# Antibody Fv variants against a ParE toxin

The target was the ParE toxin of the type II toxin-antitoxin system parDE from an unclassified Butyrivibrio.

Target sequence: MNVFEVKATTQAEEQIREIAYHISVTLQAPDAAAAMLDDLDEAFETISKNPERQFLVEEEPWHSEGVRKIKVKNYLVYFWIDIEHAAVQVTGVCYAKRDQKKFLSKMDLH

Starting Fv, numbered sequentially along each chain: VH: EVQLVQSGAEVKKPGESLRISCKGSGYIRLSETITWVRQMPGKGLEWMGRILLLISAPNYSPSFQGHVTISADKSISTAYLQWSSLKASDTAMYYCARQNARLGFGLDYWGQGTLVTVSS VL: DIQMTQSPSSLSASVGDRVTITCRASQSVDDWLNWYQQKPGKAPKLLIYAADRLQSGVPSRFSGSGSGTDFTLTISSLQPEDFATYYCQQTFQDNPRTFGQGTKVEIK

Predicted structure:
Amino acid sequence: MNVFEVKATTQAEEQIREIAYHISVTLQAPDAAAAMLDDLDEAFETISKNPERQFLVEEEPWHSEGVRKIKVKNYLVYFWIDIEHAAVQVTGVCYAKRDQKKFLSKMDLH
Amino acid sequence: EVQLVQSGAEVKKPGESLRISCKGSGYIRLSETITWVRQMPGKGLEWMGRILLLISAPNYSPSFQGHVTISADKSISTAYLQWSSLKASDTAMYYCARQNARLGFGLDYWGQGTLVTVSS
Amino acid sequence: DIQMTQSPSSLSASVGDRVTITCRASQSVDDWLNWYQQKPGKAPKLLIYAADRLQSGVPSRFSGSGSGTDFTLTISSLQPEDFATYYCQQTFQDNPRTFGQGTKVEIK
Repeated sequence: MNVFEVKATTQAEEQIREIAYHISVTLQAPDAAAAMLDDLDEAFETISKNPERQFLVEEEPWHSEGVRKIKVKNYLVYFWIDIEHAAVQVTGVCYAKRDQKKFLSKMDLH
Repeated sequence: EVQLVQSGAEVKKPGESLRISCKGSGYIRLSETITWVRQMPGKGLEWMGRILLLISAPNYSPSFQGHVTISADKSISTAYLQWSSLKASDTAMYYCARQNARLGFGLDYWGQGTLVTVSS
Repeated sequence: DIQMTQSPSSLSASVGDRVTITCRASQSVDDWLNWYQQKPGKAPKLLIYAADRLQSGVPSRFSGSGSGTDFTLTISSLQPEDFATYYCQQTFQDNPRTFGQGTKVEIK
């Protein structure tokens, strides 16, 4: 069983915190924020074990760079597989209905 | 294995400040939420409030709002409960516990408790 | 606030007895009802969540039932280690998540 360490860029970590803060504090829905974070926790476990089963992003240059995505209800998680370090680098987390091409264009890979 | 380790027993005088801690060990989830529960001597359990560690966002029971502060330092997996000015009526056992959304928001792991005694 | 009232406040029972504890909410909490066991000098332990779901590691002699306002915790055959205080808790409201006042189960 190959288990990859799941890491997140500083940008992705901040995106997760911003989403959680918005749901919990701005929308005053702390249970919904906790449920969303729990869904992310499960998705991270999934990509830790089977990262290669997730679809590559279709848009270039991200497709060629090996960027993959996993849908988590209303959110997309972007990542790539660092084979050398047995790690998965999560690079972005965003609301799925957001303009994805614009999001990808500003996404840090490291 | 999840463990919650609380700071040791405290003996204080009215008017003193106090901060007690609850440190988690093992894997820390993004969803990690720590609940504080008071149990006065010989009495039942009282839900005080909780905090979502990722964003340090507390929620308080109306009965405790303004009387305590719940805070966290995610970098060391620690939640805090603090008083700016203790009263004799704050004498109680204080537990921290992990809330689990998938278990009906049940408290599935508990700290060992911190006994706080406030007397003149 | 949703008030949770347990019955009885205490009971005496013998090993092997079937024990039934009830919990009544002041308004519907659907199935958002948990049960905890607390032994003297120890932290509480989650037994039942979502009214009728048994927590991992809890013996099968414990069971929960009910929905809405009326809930029951049953111990089918009381064991020596089951002498404790039992609490229900509603989690229907986000704030506060009220506990019942407790039911003490004592040896007869």

All structures and shifts in binding were computational predictions, and none was checked by measurement.

## 1. Heavy L30I, S31T, I55P and R102Y

Together, heavy L30I, S31T, I55P and R102Y were predicted to weaken binding greatly, leaving the starting Fv as the working design. The variant could not be placed reliably on the target. Heavy Arg102 had formed salt bridges with target Asp38, Asp39 and Glu42, which a neutral tyrosine cannot make, although any of the changes may have contributed.

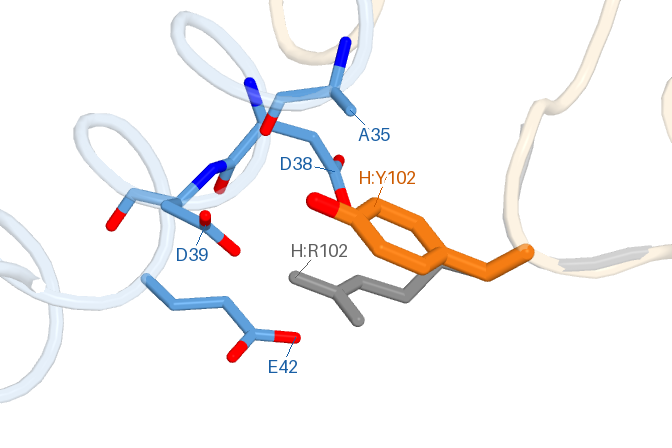
Heavy R102Y overlaid on the earlier pose, with the old side chain gray, the new one orange, and target Ala35, Asp38, Asp39 and Glu42 blue. Each close-up shows one of several predicted models, with close polar atoms joined by dashes; only those that persist from model to model count as bonds in the text.

## 2. Heavy L30F, I55Y and N59V; light R97K

Combining heavy L30F, I55Y and N59V with light R97K was predicted to weaken binding sharply, and the variant was dropped. Its binding geometry was uncertain. Heavy Leu30 had nestled against target Leu37, Leu40, Asp41 and Phe44, and heavy Ile55 against target Arg17, Ala20 and Tyr21. Aromatic rings may have been too bulky for these helical surfaces.

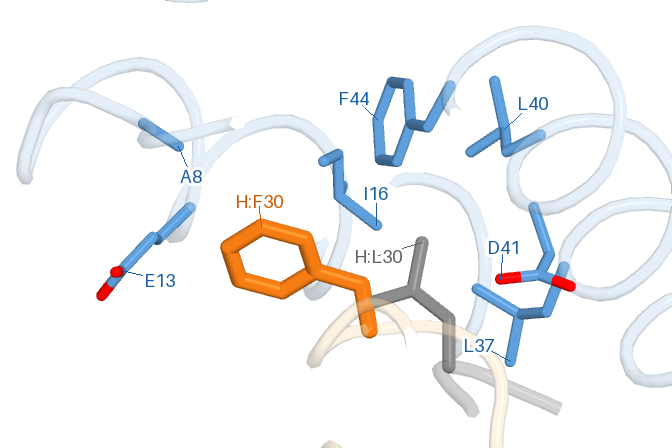
Heavy L30F among target residues including Ile16, Leu37, Leu40, Asp41 and Phe44.

## 3. Heavy L30G and A57K

The pair heavy L30G and A57K was predicted to weaken binding severely and was not kept. No dependable model of the complex emerged. Glycine removed the side chain that had met target Leu37, Leu40 and Phe44, plausibly costing hydrophobic burial. Lysine brought a long, charged group to a position that had only grazed target Ser24 and Val25.

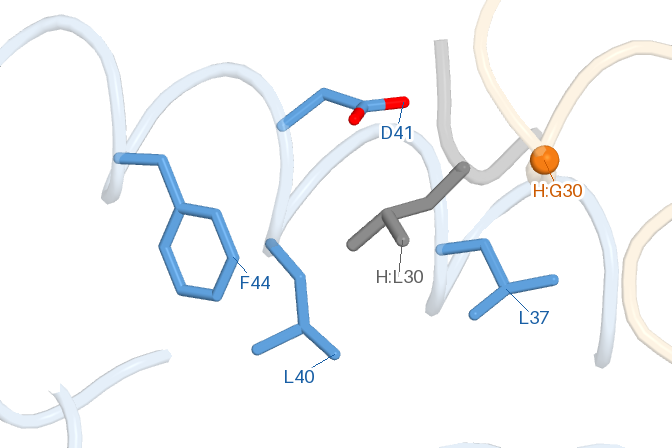
Heavy L30G overlaid on the earlier pose, beside target Leu37, Leu40, Asp41 and Phe44.

## 4. Heavy A57V and F105Y

Heavy A57V with F105Y was predicted to strengthen binding, and this variant became the working design. Where alanine had scarcely reached the target, heavy Val57 rested against target Tyr21 and Val25. Heavy Tyr105 touched target Asp31 more lightly than phenylalanine had. The added nonpolar contact offered a plausible explanation, but neither change was tested alone.

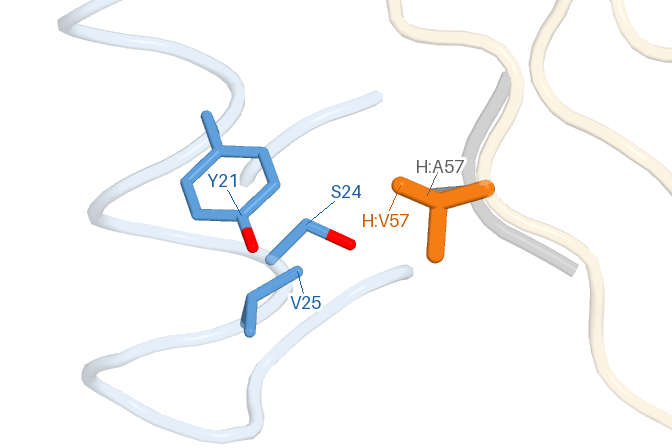
Heavy A57V beside target Tyr21, Ser24 and Val25.

## 5. Heavy L30F, I55Y, V57F and Y105R

Introducing heavy L30F, I55Y, V57F and Y105R was predicted to weaken binding greatly, so the working design stood. The new contacts could not be assigned with confidence. Arginine might have complemented target Asp31, but the aromatic replacements may have crowded the surfaces around target Leu37 and Tyr21, where aliphatic side chains had fitted.

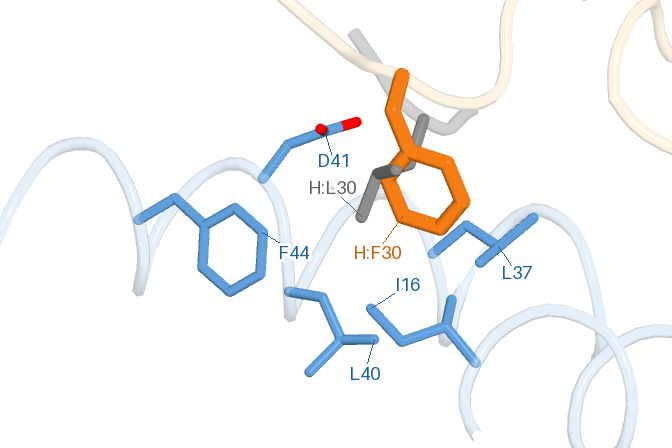
Heavy L30F overlaid on the earlier pose, with target Ile16, Leu37, Leu40, Asp41 and Phe44.

## 6. Heavy R29P and L53F

Heavy R29P and L53F were predicted to weaken binding and were set aside. Heavy Arg29 had formed salt bridges with target Asp38 and Asp41, whereas proline only brushed Asp41. Heavy position 53 made no lasting contact before or after. Lost charge pairing, proline's constraint on the loop or an indirect effect of phenylalanine could each have mattered.

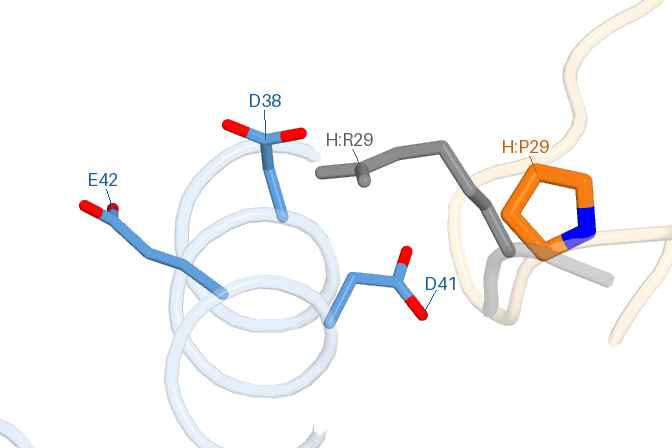
Heavy R29P near target Asp38, Asp41 and Glu42.

## 7. Heavy L30V, L54M and V57A

The set heavy L30V, L54M and V57A was predicted to weaken binding by a wide margin and was discarded. Heavy Val30 kept the backbone hydrogen bond to target Asp41 but no longer lay against Leu40, and heavy Ala57 lost hold of target Tyr21 and Val25. Heavy Met54 added contact with target Ile16. Thinner packing by the shortened side chains probably contributed to the decline.

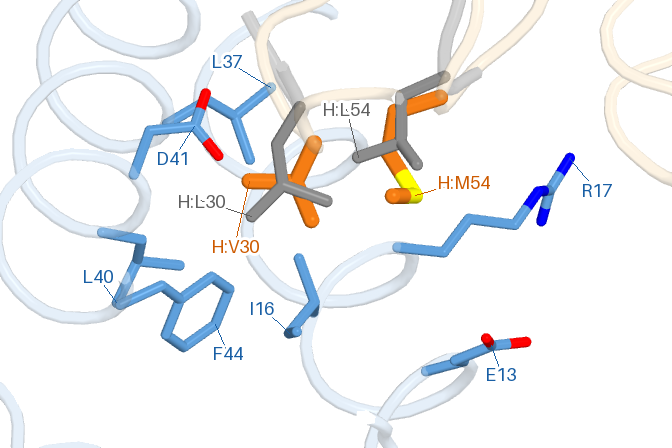
Heavy L30V and L54M with target residues including Ile16, Arg17, Leu37, Leu40 and Phe44.

## 8. Heavy R50S and V57G

Made together, heavy R50S and V57G were predicted to weaken binding sharply, and neither was retained. The salt bridge from heavy Arg50 to target Asp31 disappeared, as did the contacts of heavy Val57 with target Tyr21 and Val25. The Fv also shifted, separating heavy Arg29 from target Asp41 and heavy Leu30 from target Leu40. One or both replaced residues may therefore have helped orient it.

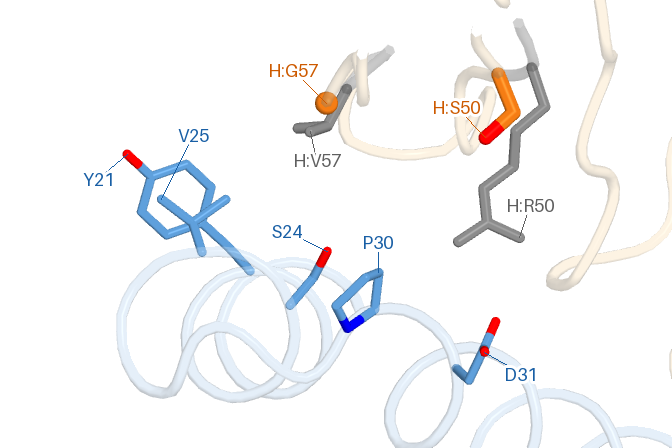
Heavy V57G and R50S with target Tyr21, Ser24, Val25, Pro30 and Asp31.

## 9. Heavy S31T and R102Y

Heavy S31T plus R102Y was predicted to weaken binding severely, and the working design was unchanged. No trustworthy bound arrangement was found. Heavy Ser31 had sat against target Leu37 and Asp38 while hydrogen bonding to Asp41, and heavy Arg102 had paired with target Asp38 and Glu42. Threonine's extra methyl group, the lost positive charge or both may have disturbed the fit to this acidic helix.

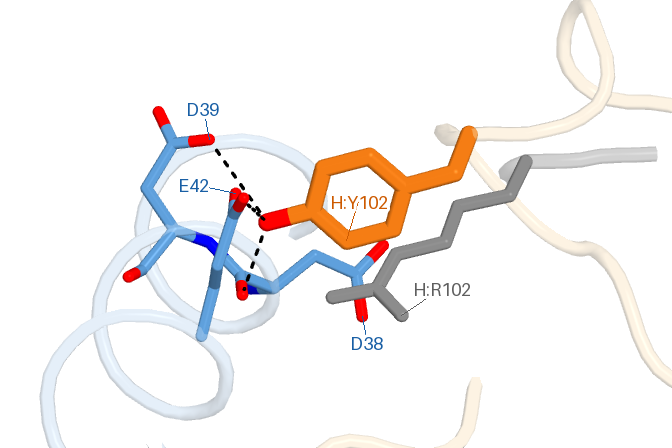
Heavy R102Y beside target Asp38, Asp39 and Glu42.

## 10. Heavy E32Y; light F92Y and Q93D

Heavy E32Y with light F92Y and Q93D was predicted to strengthen binding, and all three entered the working design. None of these positions touched the target steadily, before or after. Elsewhere, heavy Arg29 gained a salt bridge with target Glu42, heavy Arg102 gained one with target Asp39, and heavy Tyr105 formed a hydrogen bond to the backbone of target Asp31. The benefit thus appeared indirect, perhaps arising from altered loop conformations.

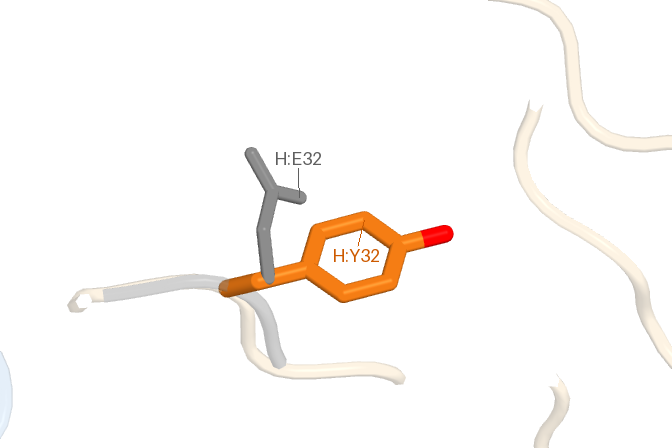
Heavy E32Y, with no target residue close enough to be drawn.

## 11. Heavy R29G and L103K; light R53N and R97K

Jointly, heavy R29G and L103K and light R53N and R97K were predicted to strengthen binding, giving a new working design. Heavy Gly29 gave up salt bridges with target Asp38, Asp41, Glu42 and Glu45. Light Lys97 preserved the bridge to target Asp31, and light Asp94 gained contact with target Pro30, while heavy Lys103 and light Asn53 made no persistent contact. These contacts did not readily explain the gain.

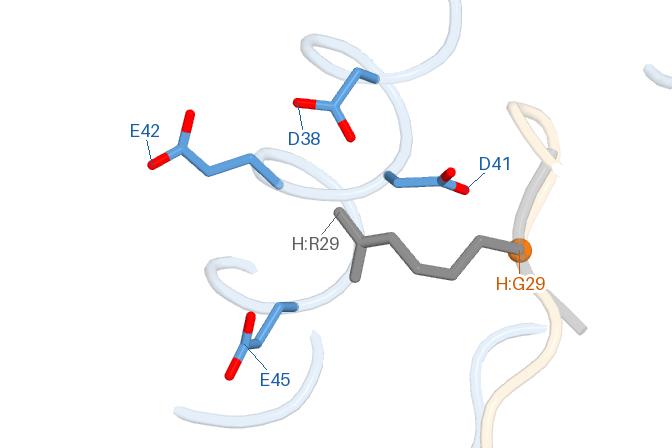
Heavy R29G near target Asp38, Asp41, Glu42 and Glu45.

## 12. Heavy S31K, L52W and Y105I

Heavy S31K, L52W and Y105I were predicted to weaken binding greatly and were not adopted. The variant's position on the target was unresolved. Heavy Ser31 and Leu52 had both lain against target Leu37, where much larger side chains may not have fitted. Isoleucine also lacked the hydroxyl of heavy Tyr105, which had hydrogen bonded to the backbone of target Asp31.

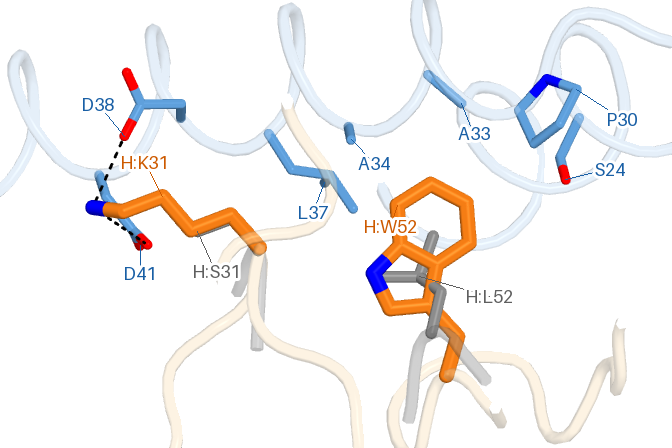
Heavy S31K and L52W with target residues including Ala33, Ala34, Leu37, Asp38 and Asp41.

## 13. Heavy S31N and N59F

Pairing heavy S31N with N59F was predicted to weaken binding, so the working design was retained. Heavy Asn31 exchanged hydrogen bonds with target Asp41 for bonds to Asp38 and the Ala34 backbone, and heavy Arg102 lost its salt bridge to target Asp38. Heavy Phe59 reached target Ser24 as well as Pro30. The rearranged polar network may have been worth less than the original.

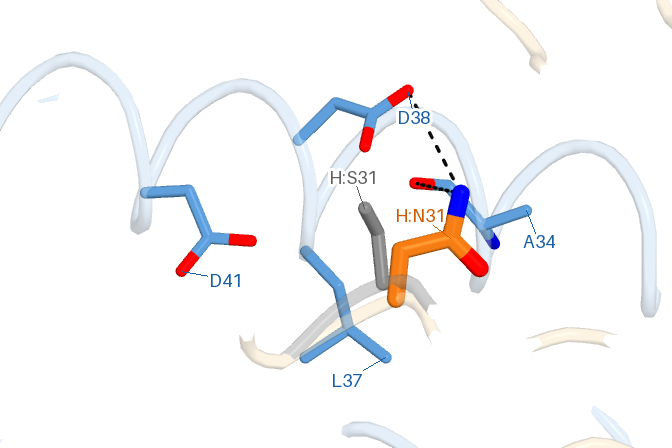
Heavy S31N beside target Ala34, Leu37, Asp38 and Asp41.

## 14. Heavy L54Y and R102Y; light N95D

The combination of heavy L54Y and R102Y with light N95D was predicted to weaken binding sharply and was dropped. Heavy Tyr54 added a hydrogen bond to the backbone of target Glu13, and heavy Tyr102 replaced the salt bridge to target Asp38 with hydrogen bonds along the acidic helix. Light position 95 still only skimmed target Pro30. Heavy Ser31 lost a hydrogen bond to target Asp41, heavy Ile55 left target Tyr21, and heavy Lys74 approached the similarly charged target Arg17. The new bonds apparently did not offset these costs.

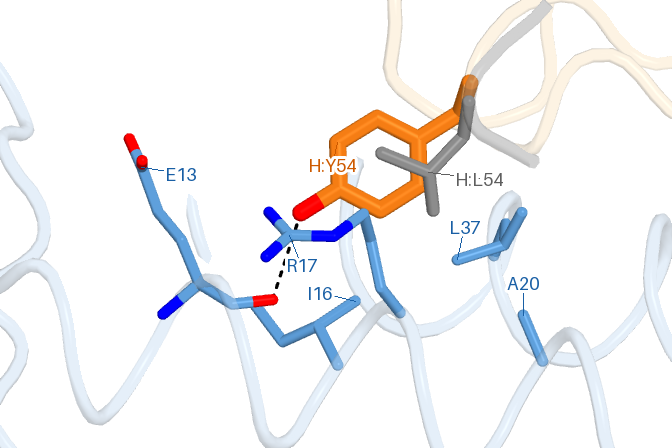
Heavy L54Y with target Glu13, Ile16, Arg17, Ala20 and Leu37.

## 15. Heavy L54E and Y105M

Heavy L54E and Y105M were predicted to leave binding essentially unchanged and were not carried forward. Heavy Glu54 formed a salt bridge with target Arg17 and still met Leu37, but lost Ile16. Heavy Met105 stayed against target Asp31 without tyrosine's hydrogen bond, and heavy Lys74 drew near the positive charge of target Arg17. Gains and losses may have cancelled.

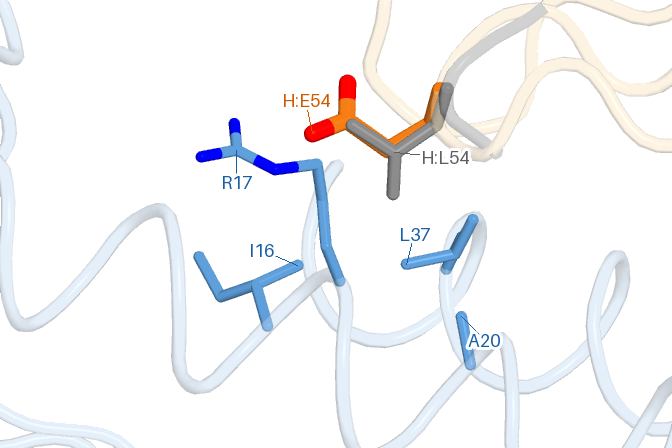
Heavy L54E with target Ile16, Arg17, Ala20 and Leu37.

## Final design and target preferences

Variant 11 was the best overall. It carried heavy R29G, E32Y, A57V, L103K and F105Y and light R53N, F92Y, Q93D and R97K, which together were predicted to strengthen binding greatly over the starting Fv, with a confidently modelled interface.

Final sequence: VH: EVQLVQSGAEVKKPGESLRISCKGSGYIGLSYTITWVRQMPGKGLEWMGRILLLISVPNYSPSFQGHVTISADKSISTAYLQWSSLKASDTAMYYCARQNARKGYGLDYWGQGTLVTVSS VL: DIQMTQSPSSLSASVGDRVTITCRASQSVDDWLNWYQQKPGKAPKLLIYAADNLQSGVPSRFSGSGSGTDFTLTISSLQPEDFATYYCQQTYDDNPKTFGQGTKVEIK

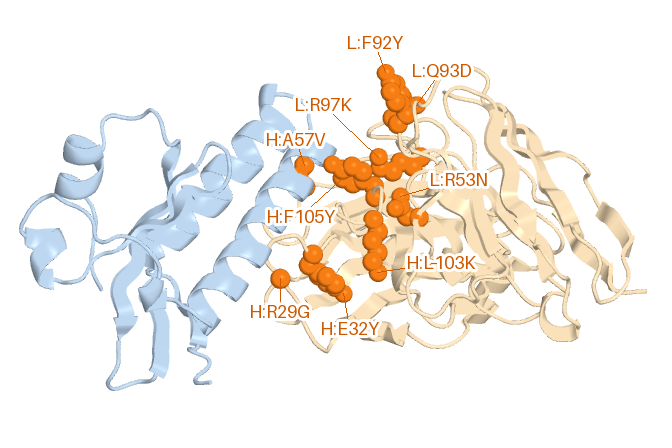
The final complex, with the target pale blue, the Fv pale orange and side chains that differ from the start as orange spheres.

The predictions favored medium-sized aliphatic side chains against the target's helices. Heavy Leu30 met target Ile16, Leu37, Leu40 and Phe44, heavy Leu52 and Leu54 also covered target Leu37, and heavy Ile55 and Val57 spanned target Ala20, Tyr21 and Val25. Glutamate at heavy position 54 was tolerated alongside heavy Y105M.

At the acidic sites, they favored the small, hydrogen-bonding heavy Ser31 at target Asp41 and the cationic heavy Arg102 at target Asp38. Target Asp31 was held by the positive charges of heavy Arg50 and light Lys97, with heavy Tyr105 bonded to its backbone. Not every salt bridge was needed, since the best design lacked heavy Arg29.

The predictions disfavored every variant that replaced heavy Leu30 or Ile55, enlarged heavy Ser31, shortened heavy Val57, or removed the charge of heavy Arg50 or Arg102. These appeared to be the changes to avoid, although each was tried only in combination with others.